The target was a DUF2867 domain-containing protein from Alphaproteobacteria: MPKARKVAFPVESQLHRNLDQAFYSDAFETDLVDASLTPVAIATRALASTPGWVEGLVELRDRIVSLFRLKQVGRLKLAGGARSLSEPAVGDAFSIFRVVFVDSSELVLGIDDTHLDVRMSFLKRLTDSRASYVVSSWVKTHNVLGRVYMLPVAPVHRLLVSLMMRGVRM

The starting binder was a nanobody (VHH), numbered sequentially along its chain: QLQLVESGGGLVQAGGSMRLSCAASGTVRIFEMGWHRQAPGKQRELVAKIILSYPLFDDSVKGRFTISRDNTKNTVYLQMNSLKVEDTAVYYCAAVTVDEPNTDYWGQGTQVTVSS

The two are predicted to dock like this:
Amino acid sequence: MPKARKVAFPVESQLHRNLDQAFYSDAFETDLVDASLTPVAIATRALASTPGWVEGLVELRDRIVSLFRLKQVGRLKLAGGARSLSEPAVGDAFSIFRVVFVDSSELVLGIDDTHLDVRMSFLKRLTDSRASYVVSSWVKTHNVLGRVYMLPVAPVHRLLVSLMMRGVRM
Amino acid sequence: QLQLVESGGGLVQAGGSMRLSCAASGTVRIFEMGWHRQAPGKQRELVAKIILSYPLFDDSVKGRFTISRDNTKNTVYLQMNSLKVEDTAVYYCAAVTVDEPNTDYWGQGTQVTVSS
């Protein structure tokens, strides 16, 4: 069975240039069976494969953020007009995230709040005759509370990324 | 492949409420579903969408409309409260599936008319 491998943070990622600003970072790589998939398609399948209880936790987080007046909600730009729903652009919503960067090789998703900024990258790699993808996480903290929050979150996050990548047969 | 069937439109007085439904056919996994509307002589505009479990709203309807998803029926509901004459339009359901990320699916539309 293909398994996610922990790897060095990809140097070709848009997030690598600011890696020194991250309080926490990791990267996991697995084989990509269908080399024709775009980063958007990879991310779509990966996020849709997360366990349903994770969606419940994220809903609870959003309610907590709203109650404490954290400025996270309502900033997502809605795509208008005749644009395709399947072709997200920078600033568009993508699940709980906002698209920060997108091209043929990488999709970067983000959440910003008062305690921390989160980035998640889906990077497609083509090396010789093989294809793979890398899911990278990058977290910058803004205060001590954000740093303390990351202590229990980081190991849970690593588990969730592993489950997500195992649940998607790409 | 995917068929979207809207229902629930019609005539309502200003200040009233109406619920729209959009049912997606088959066993496909839906990534995103949303509602767009087109008033006479205007361009189609996004009203609300739900991406996996997260709803988003245009500012013109925030606080008045809600959107929900029933994963067991693969159906999305738009609850429209405190309706205004300017909400009069043809409402279209739209979706993106997990397995076909480059294909936009559209319903045929349902008329919502708000009378003063």
């Amino acid at each position: 069975m293909p398994k996610a491998r922990k790897v060095a943070f990809p140097v070709e990622s848009q997030l690598h240039r600011n890696l020194d600003q991250a309080f926490y970072s990791d990267a996991f790589e697995t084989d990509l069976v269908d080399a024709s998939l775009t980063p958007v398609a990879i991310a779509t399948r990966a996020l849709a494969s997360t366990p349903g209880w994770v969606e419940g936790l994220v809903e609870l987080r959003d309610r907590i953020v709203s109650l404490f007046r954290l400025k996270q909600v309502g900033r997502l730009k809605l795509a208008g007009g005749a644009r395709s729903l399947s072709e997200p652009a920078v600033g568009d919503a993508f699940s709980i995230f906002r698209v920060v960067f997108v091209d043929s090789s990488e999709l970067v998703l983000g959440i910003d709040d008062t305690h921390l900024d989160v980035r998640m990258s889906f990077l497609k790699r083509l090396t010789d005759s093989r294809a793979s993808y890398v899911v990278s996480s990058w977290v910058k903290t803004h205060n001590v509370l954000g740093r303390v929050y990351m202590l229990p979150v980081a190991p849970v996050h690593r588990l969730l990324v592993s489950l997500m990548m195992r649940g998607v047969r790409m | 492949q995917l068929q979207l069937v809207e229902s629930g439109g019609g005539l309502v007085q200003a200040g009233g409420s109406m619920r729209l439904s959009c049912a997606a056919s088959g066993t496909v996994r839906i990534f995103e579903m949303g509602w767009h509307r087109q008033a006479p002589g205007k361009q189609r505009e996004l009203v609300a969408k739900i991406i996996l479990s997260y709803p988003l709203f245009d500012d013109s309807v925030k606080g008045r409309f809600t959107i929900s998803r029933d994963n067991t029926k693969n159906t999305v509901y738009l609850q429209m409260n405190s309706l205004k004459v300017e909400d009069t339009a043809v409402y279209y359901c739209a979706a993106v599936t997990v397995d076909e990320p480059n294909t936009d699916y559209w319903g045929q539309g349902t008329q919502v008319t708000v009378s003063s």

All structures and binding outcomes described here came from computational prediction rather than measurement.

In step 1, once V96W was introduced, the binder was predicted to bind far more loosely. Val96, in CDR3, had rested against the target's loop residues Leu85 and Ser86. The variant could not be placed reliably on the target, so its contacts were unknown, but an indole ring was plausibly too bulky for a space that suited valine. The starting design was kept.

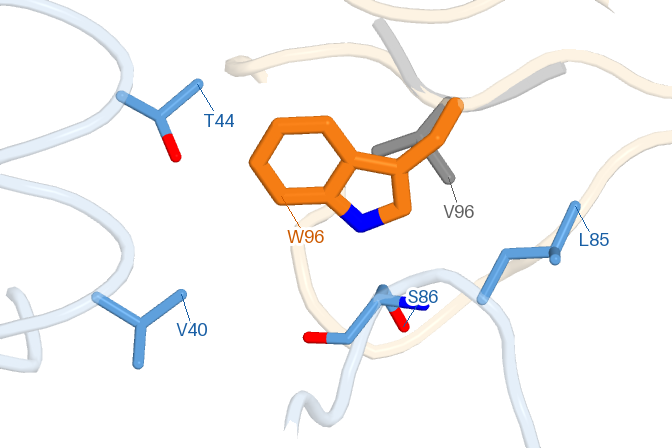
V96W laid onto the earlier design's pose, with the old side chain gray, the new one orange and target Val40, Thr44, Leu85 and Ser86 blue. Here and below, any dashes link polar atoms that lie close in one sampled model; the text follows the consensus of the predictions, so the two can differ.

When the binder carried V96A and D104Y in step 2, it was expected to bind much less strongly. Both CDR3 positions had faced the same target loop, with Asp104 hydrogen-bonding to Ser84, Ser86 and the backbone of Leu85 and Ser86. No dependable pose emerged. Alanine offered less hydrophobic surface and tyrosine removed a compact carboxylate, so either could have contributed, and neither was retained.

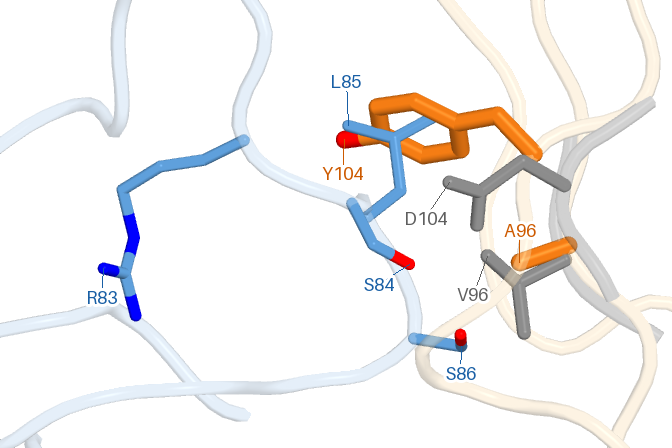
V96A and D104Y laid onto the earlier design's pose, beside target Arg83, Ser84, Leu85 and Ser86.

With L52F in step 3, the modelled complex seemed more loosely bound. Leu52, in CDR2, had lain against Leu47 and Ala48 of a target helix. A rigid aromatic ring may have fitted poorly there, although the variant's placement was too uncertain to show this. The starting design remained the best so far.

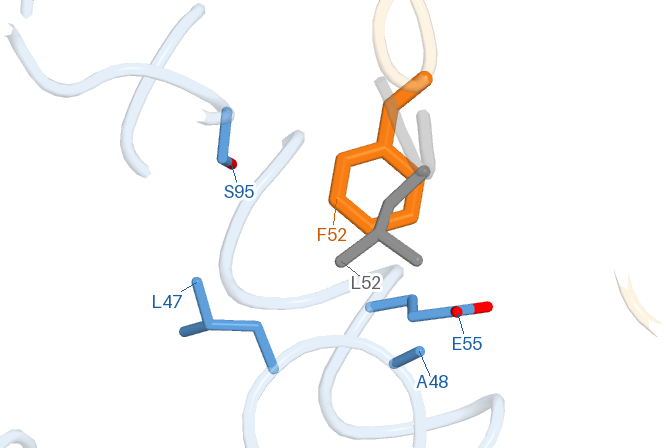
L52F with target Leu47, Ala48, Glu55 and Ser95.

Step 4 paired E32V with L52K, a set predicted to outperform the best design so far by a wide margin. In CDR1, Glu32 had only grazed target Leu85, whereas Val32 gave it a nonpolar packing partner. In CDR2, Lys52 exchanged leucine's hydrophobic contacts for a salt bridge with target Glu55 and hydrogen bonds to target Thr50 and the Leu47 backbone. The pose shifted, bringing binder Phe31 against target Leu47 and Ala48 and binder His36 against Leu85, while binder Pro101 lost a backbone hydrogen bond to target Ser86. Both substitutions looked chemically suitable, but this step could not separate their effects. Both were carried forward.

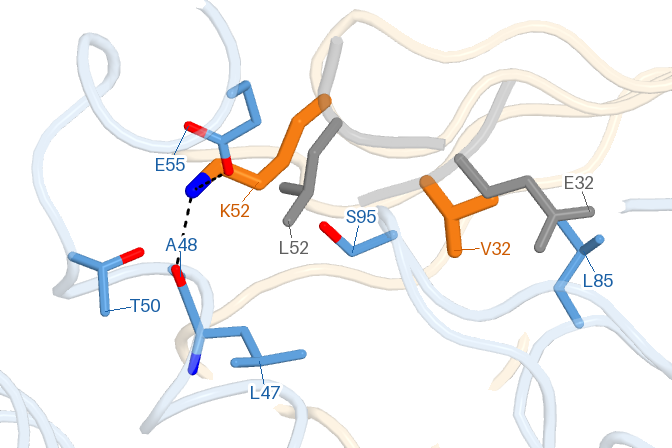
E32V and L52K with target Leu47, Ala48, Thr50, Glu55, Leu85 and Ser95.

With D99N in step 5, predicted binding improved. This CDR3 residue made a backbone hydrogen bond to target Arg45 both before and after losing its negative charge, and nearby binder Asn102 lost a contact with target Leu37. The contacts therefore did not explain the gain. Asn99 joined the best design so far.

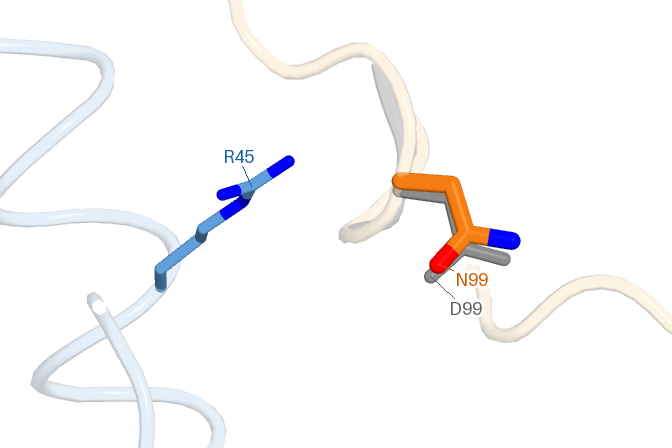
D99N with target Arg45.

Once G34T was introduced in step 6, the binder was computed to bind more loosely. Gly34, in CDR1, had scarcely reached target Leu85. Threonine made fuller contact, but binder His36, Leu46 and Lys49 all lost theirs with that leucine. Glycine may thus have left room for Leu85 to settle among several binder side chains, and it was kept.

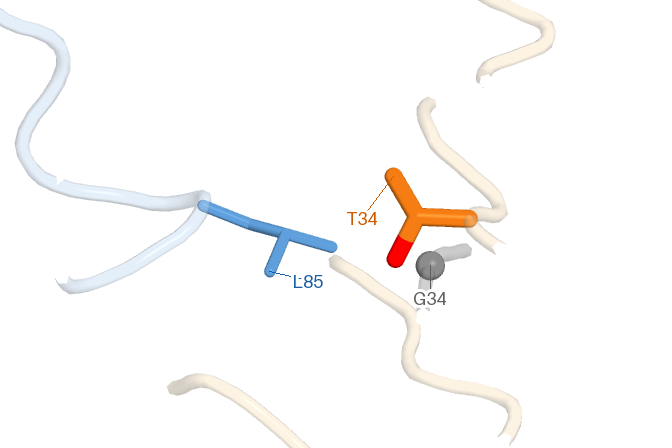
G34T with target Leu85.

When the binder received L56S in step 7, it was predicted to bind more strongly. Leu56, in CDR2, had touched target Leu76, Leu78 and Ala93, whereas serine lay along Leu76, Lys77 and Leu78. Binder Phe57 gained a backbone-to-backbone hydrogen bond with Leu78, binder Tyr54 traded Leu76 for target Ser95 and Ile96, and binder Lys62 no longer sat near the like-charged target Arg75. The smaller side chain probably let the two backbones approach more closely. Ser56 was carried forward.

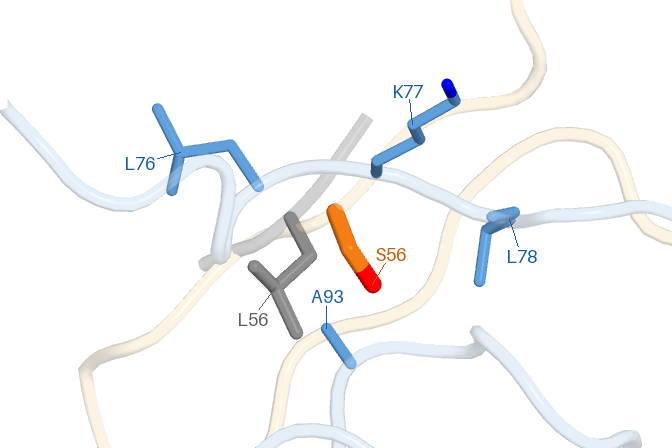
L56S with target Leu76, Lys77, Leu78 and Ala93.

Step 8 made the substitution K49Q, which roughly matched the best design so far in predicted binding. Lys49, in CDR2, had contacted target Leu78 and Leu85 and hydrogen-bonded to the Ala93 backbone. Glutamine kept the hydrogen bond and the Leu78 contact, suggesting that a positive charge was not required. The substitution was not adopted.

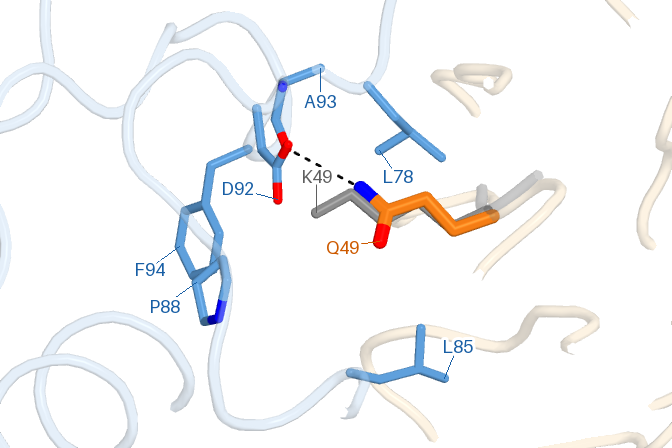
K49Q with target Leu78, Leu85, Pro88, Asp92, Ala93 and Phe94.

With R29A in step 9, computed binding held about steady. Arg29, in CDR1, had leaned on target Ala48 and hydrogen-bonded to its backbone, while alanine made no persistent contact. Those interactions apparently added little, perhaps because ordering a long, flexible side chain offset their benefit. The best design so far was unchanged.

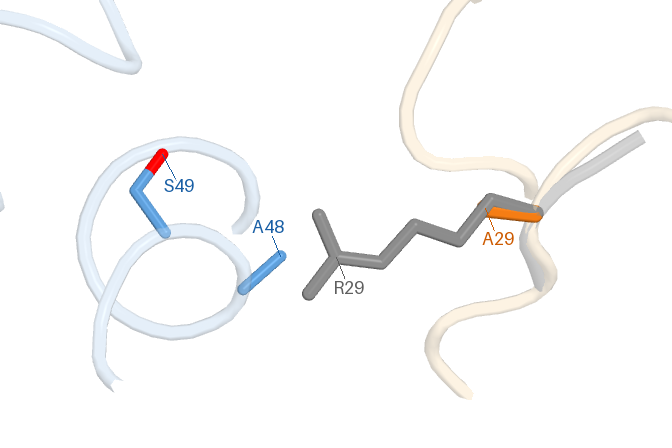
R29A with target Ala48 and Ser49.

With K52L in step 10, predicted binding weakened. The restored leucine only brushed target Leu47, Glu55 and Ser95, and lacked lysine's salt bridge to Glu55 and its hydrogen bonds to Thr50 and the Leu47 backbone. This reversal isolated one substitution from step 4 and suggested that this patch favored a positively charged hydrogen-bond donor, consistent with the earlier result for phenylalanine. Lys52 stayed.

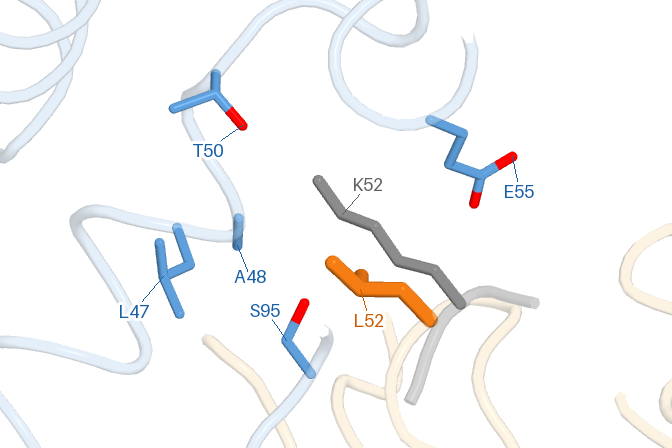
K52L with target Leu47, Ala48, Thr50, Glu55 and Ser95.

Once D104Y was introduced alone in step 11, the binder was expected to bind more loosely. Tyr104 still hydrogen-bonded to target Ser84 and the backbone of Leu85 and Ser86, but lost aspartate's bond to the Ser86 side chain. The binder also moved, and its Leu46 and Lys49 parted from target Leu78, with Leu46 now meeting target Ala82, Arg83 and Ser84. Accommodating the larger ring seemed to disturb contacts beyond CDR3, and Asp104 was retained.

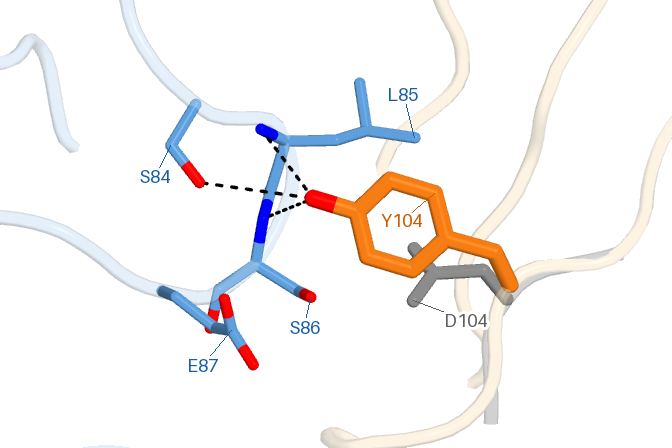
D104Y with the old binder laid onto the new pose, beside target Ser84, Leu85, Ser86 and Glu87.

When the binder carried K49N in step 12, it was predicted to bind about as strongly as before. The shorter asparagine still touched target Leu85 but gave up the Leu78 contact and the hydrogen bond to the Ala93 backbone. Together with K49Q, this implied that none of binder Lys49's individual contacts was essential. Lysine was left in place.

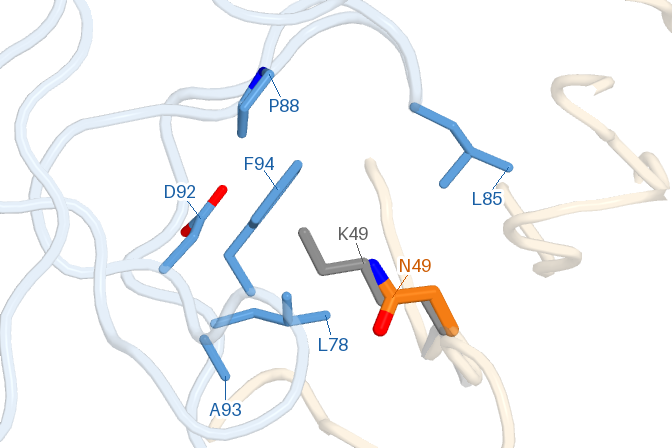
K49N with target Leu78, Leu85, Pro88, Asp92, Ala93 and Phe94.

With V32I in step 13, the modelled complex seemed about as tightly bound. Valine and isoleucine both sat against target Leu85, and no other contacts changed. This CDR1 site appeared to accept either branched hydrophobic residue without rewarding the extra carbon, and Val32 was kept.

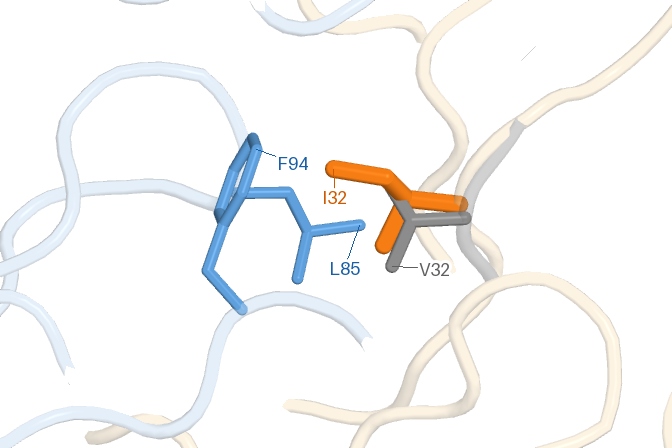
V32I with target Leu85 and Phe94.

Step 14 made the substitution Y54K, which was computed to underperform the best design so far. Tyr54, in CDR2, had spread across target Glu55, Glu59, Arg75, Ser95 and Ile96 and hydrogen-bonded to the Glu55 backbone. Lysine formed a salt bridge with Glu59 but otherwise kept only Ser95 and Ile96, and binder Asn102 lost its contacts with target Ser36, Leu37 and Thr38. The new charge pair apparently could not replace the ring's broad packing and the hydrogen bond. Tyr54 remained.

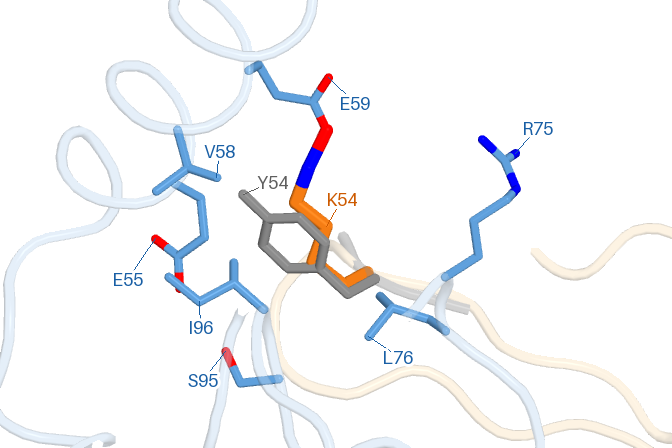
Y54K with target Glu55, Val58, Glu59, Arg75, Leu76, Ser95 and Ile96.

With F31Y in step 15, predicted binding weakened. Phe31, in CDR1, had bridged Thr44, Leu47 and Ala48 on a target helix and Phe94 on a target strand. Tyrosine kept the helix contacts but lost Phe94. The added hydroxyl was probably a poor fit for this largely nonpolar site, and the substitution was set aside.

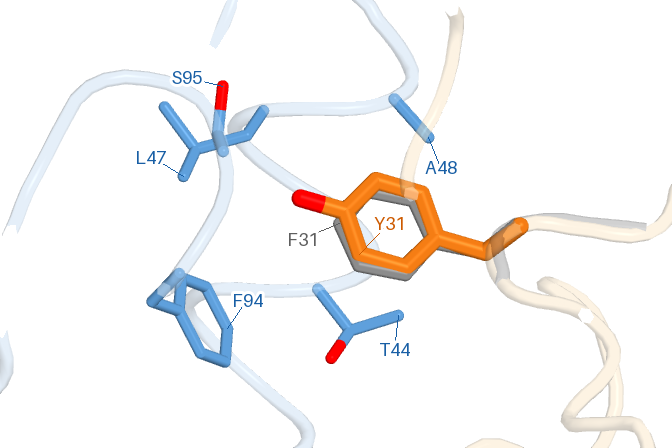
F31Y with target Thr44, Leu47, Ala48, Phe94 and Ser95.

Once F57Y and D104Y were introduced together in step 16, the binder was predicted to bind far more loosely. In CDR2, the Phe57 backbone had paired with that of target Leu76 and Leu78; in the shifted pose, Tyr57 paired with target Ala82 instead. Tyr104 lacked aspartate's hydrogen bonds to the target Ser84 and Ser86 side chains, and binder Phe31 left target Leu47 and Ala48. The loss exceeded that from D104Y alone, suggesting that F57Y added to it in this combination, although F57Y was never tested singly. Neither was adopted.

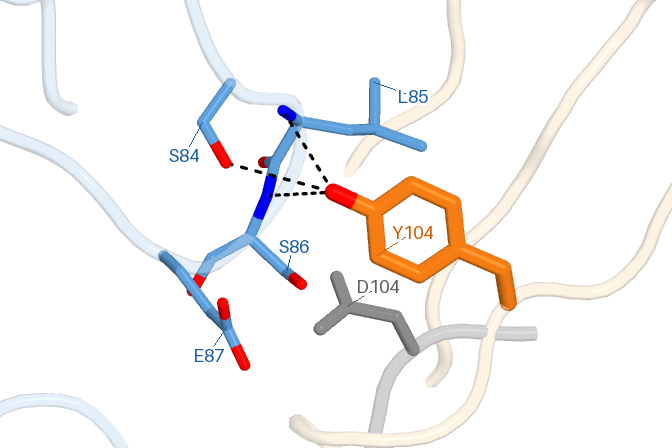
D104Y with target Ser84, Leu85, Ser86 and Glu87.

The best design overall, reached in step 7, carried E32V, L52K, L56S and D99N and was predicted to bind far better than the start: QLQLVESGGGLVQAGGSMRLSCAASGTVRIFVMGWHRQAPGKQRELVAKIIKSYPSFDDSVKGRFTISRDNTKNTVYLQMNSLKVEDTAVYYCAAVTVNEPNTDYWGQGTQVTVSS

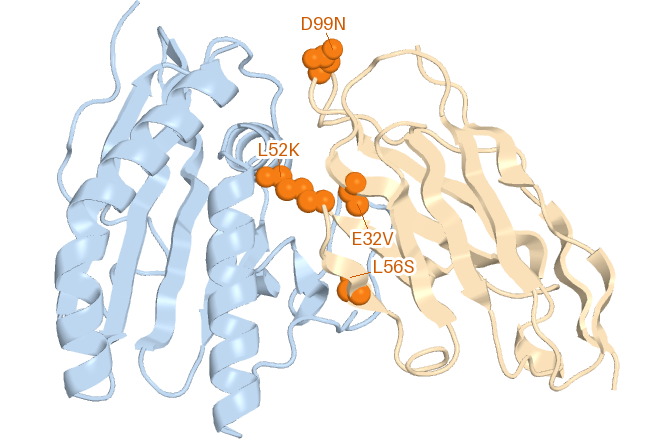
The whole final complex, with the target pale blue, the binder pale orange and the side chains that differ from the start as orange spheres.

Taken together, the predictions favored a binder that surrounded target Leu85 without crowding it: valine or isoleucine at position 32, valine at 96 and glycine at 34, with a compact aspartate at 104 bonding to the target's flanking serines and loop backbone. Elsewhere they favored phenylalanine at 31 between the target helix and Phe94, lysine at 52 facing target Glu55 and Thr50, and tyrosine at 54 spanning target Glu55, Glu59 and Ile96. A small serine was preferred at 56, where CDR2 paired with the backbone of target Leu76 and Leu78, and asparagine was preferred to aspartate at 99 for reasons the contacts did not reveal. Binder positions 29 and 49 tolerated the substitutions tried. The predictions disfavored added bulk at 34, 96 and 104, leucine or phenylalanine at 52, a ring hydroxyl at 31, and trading the aromatic ring at 54 for lysine.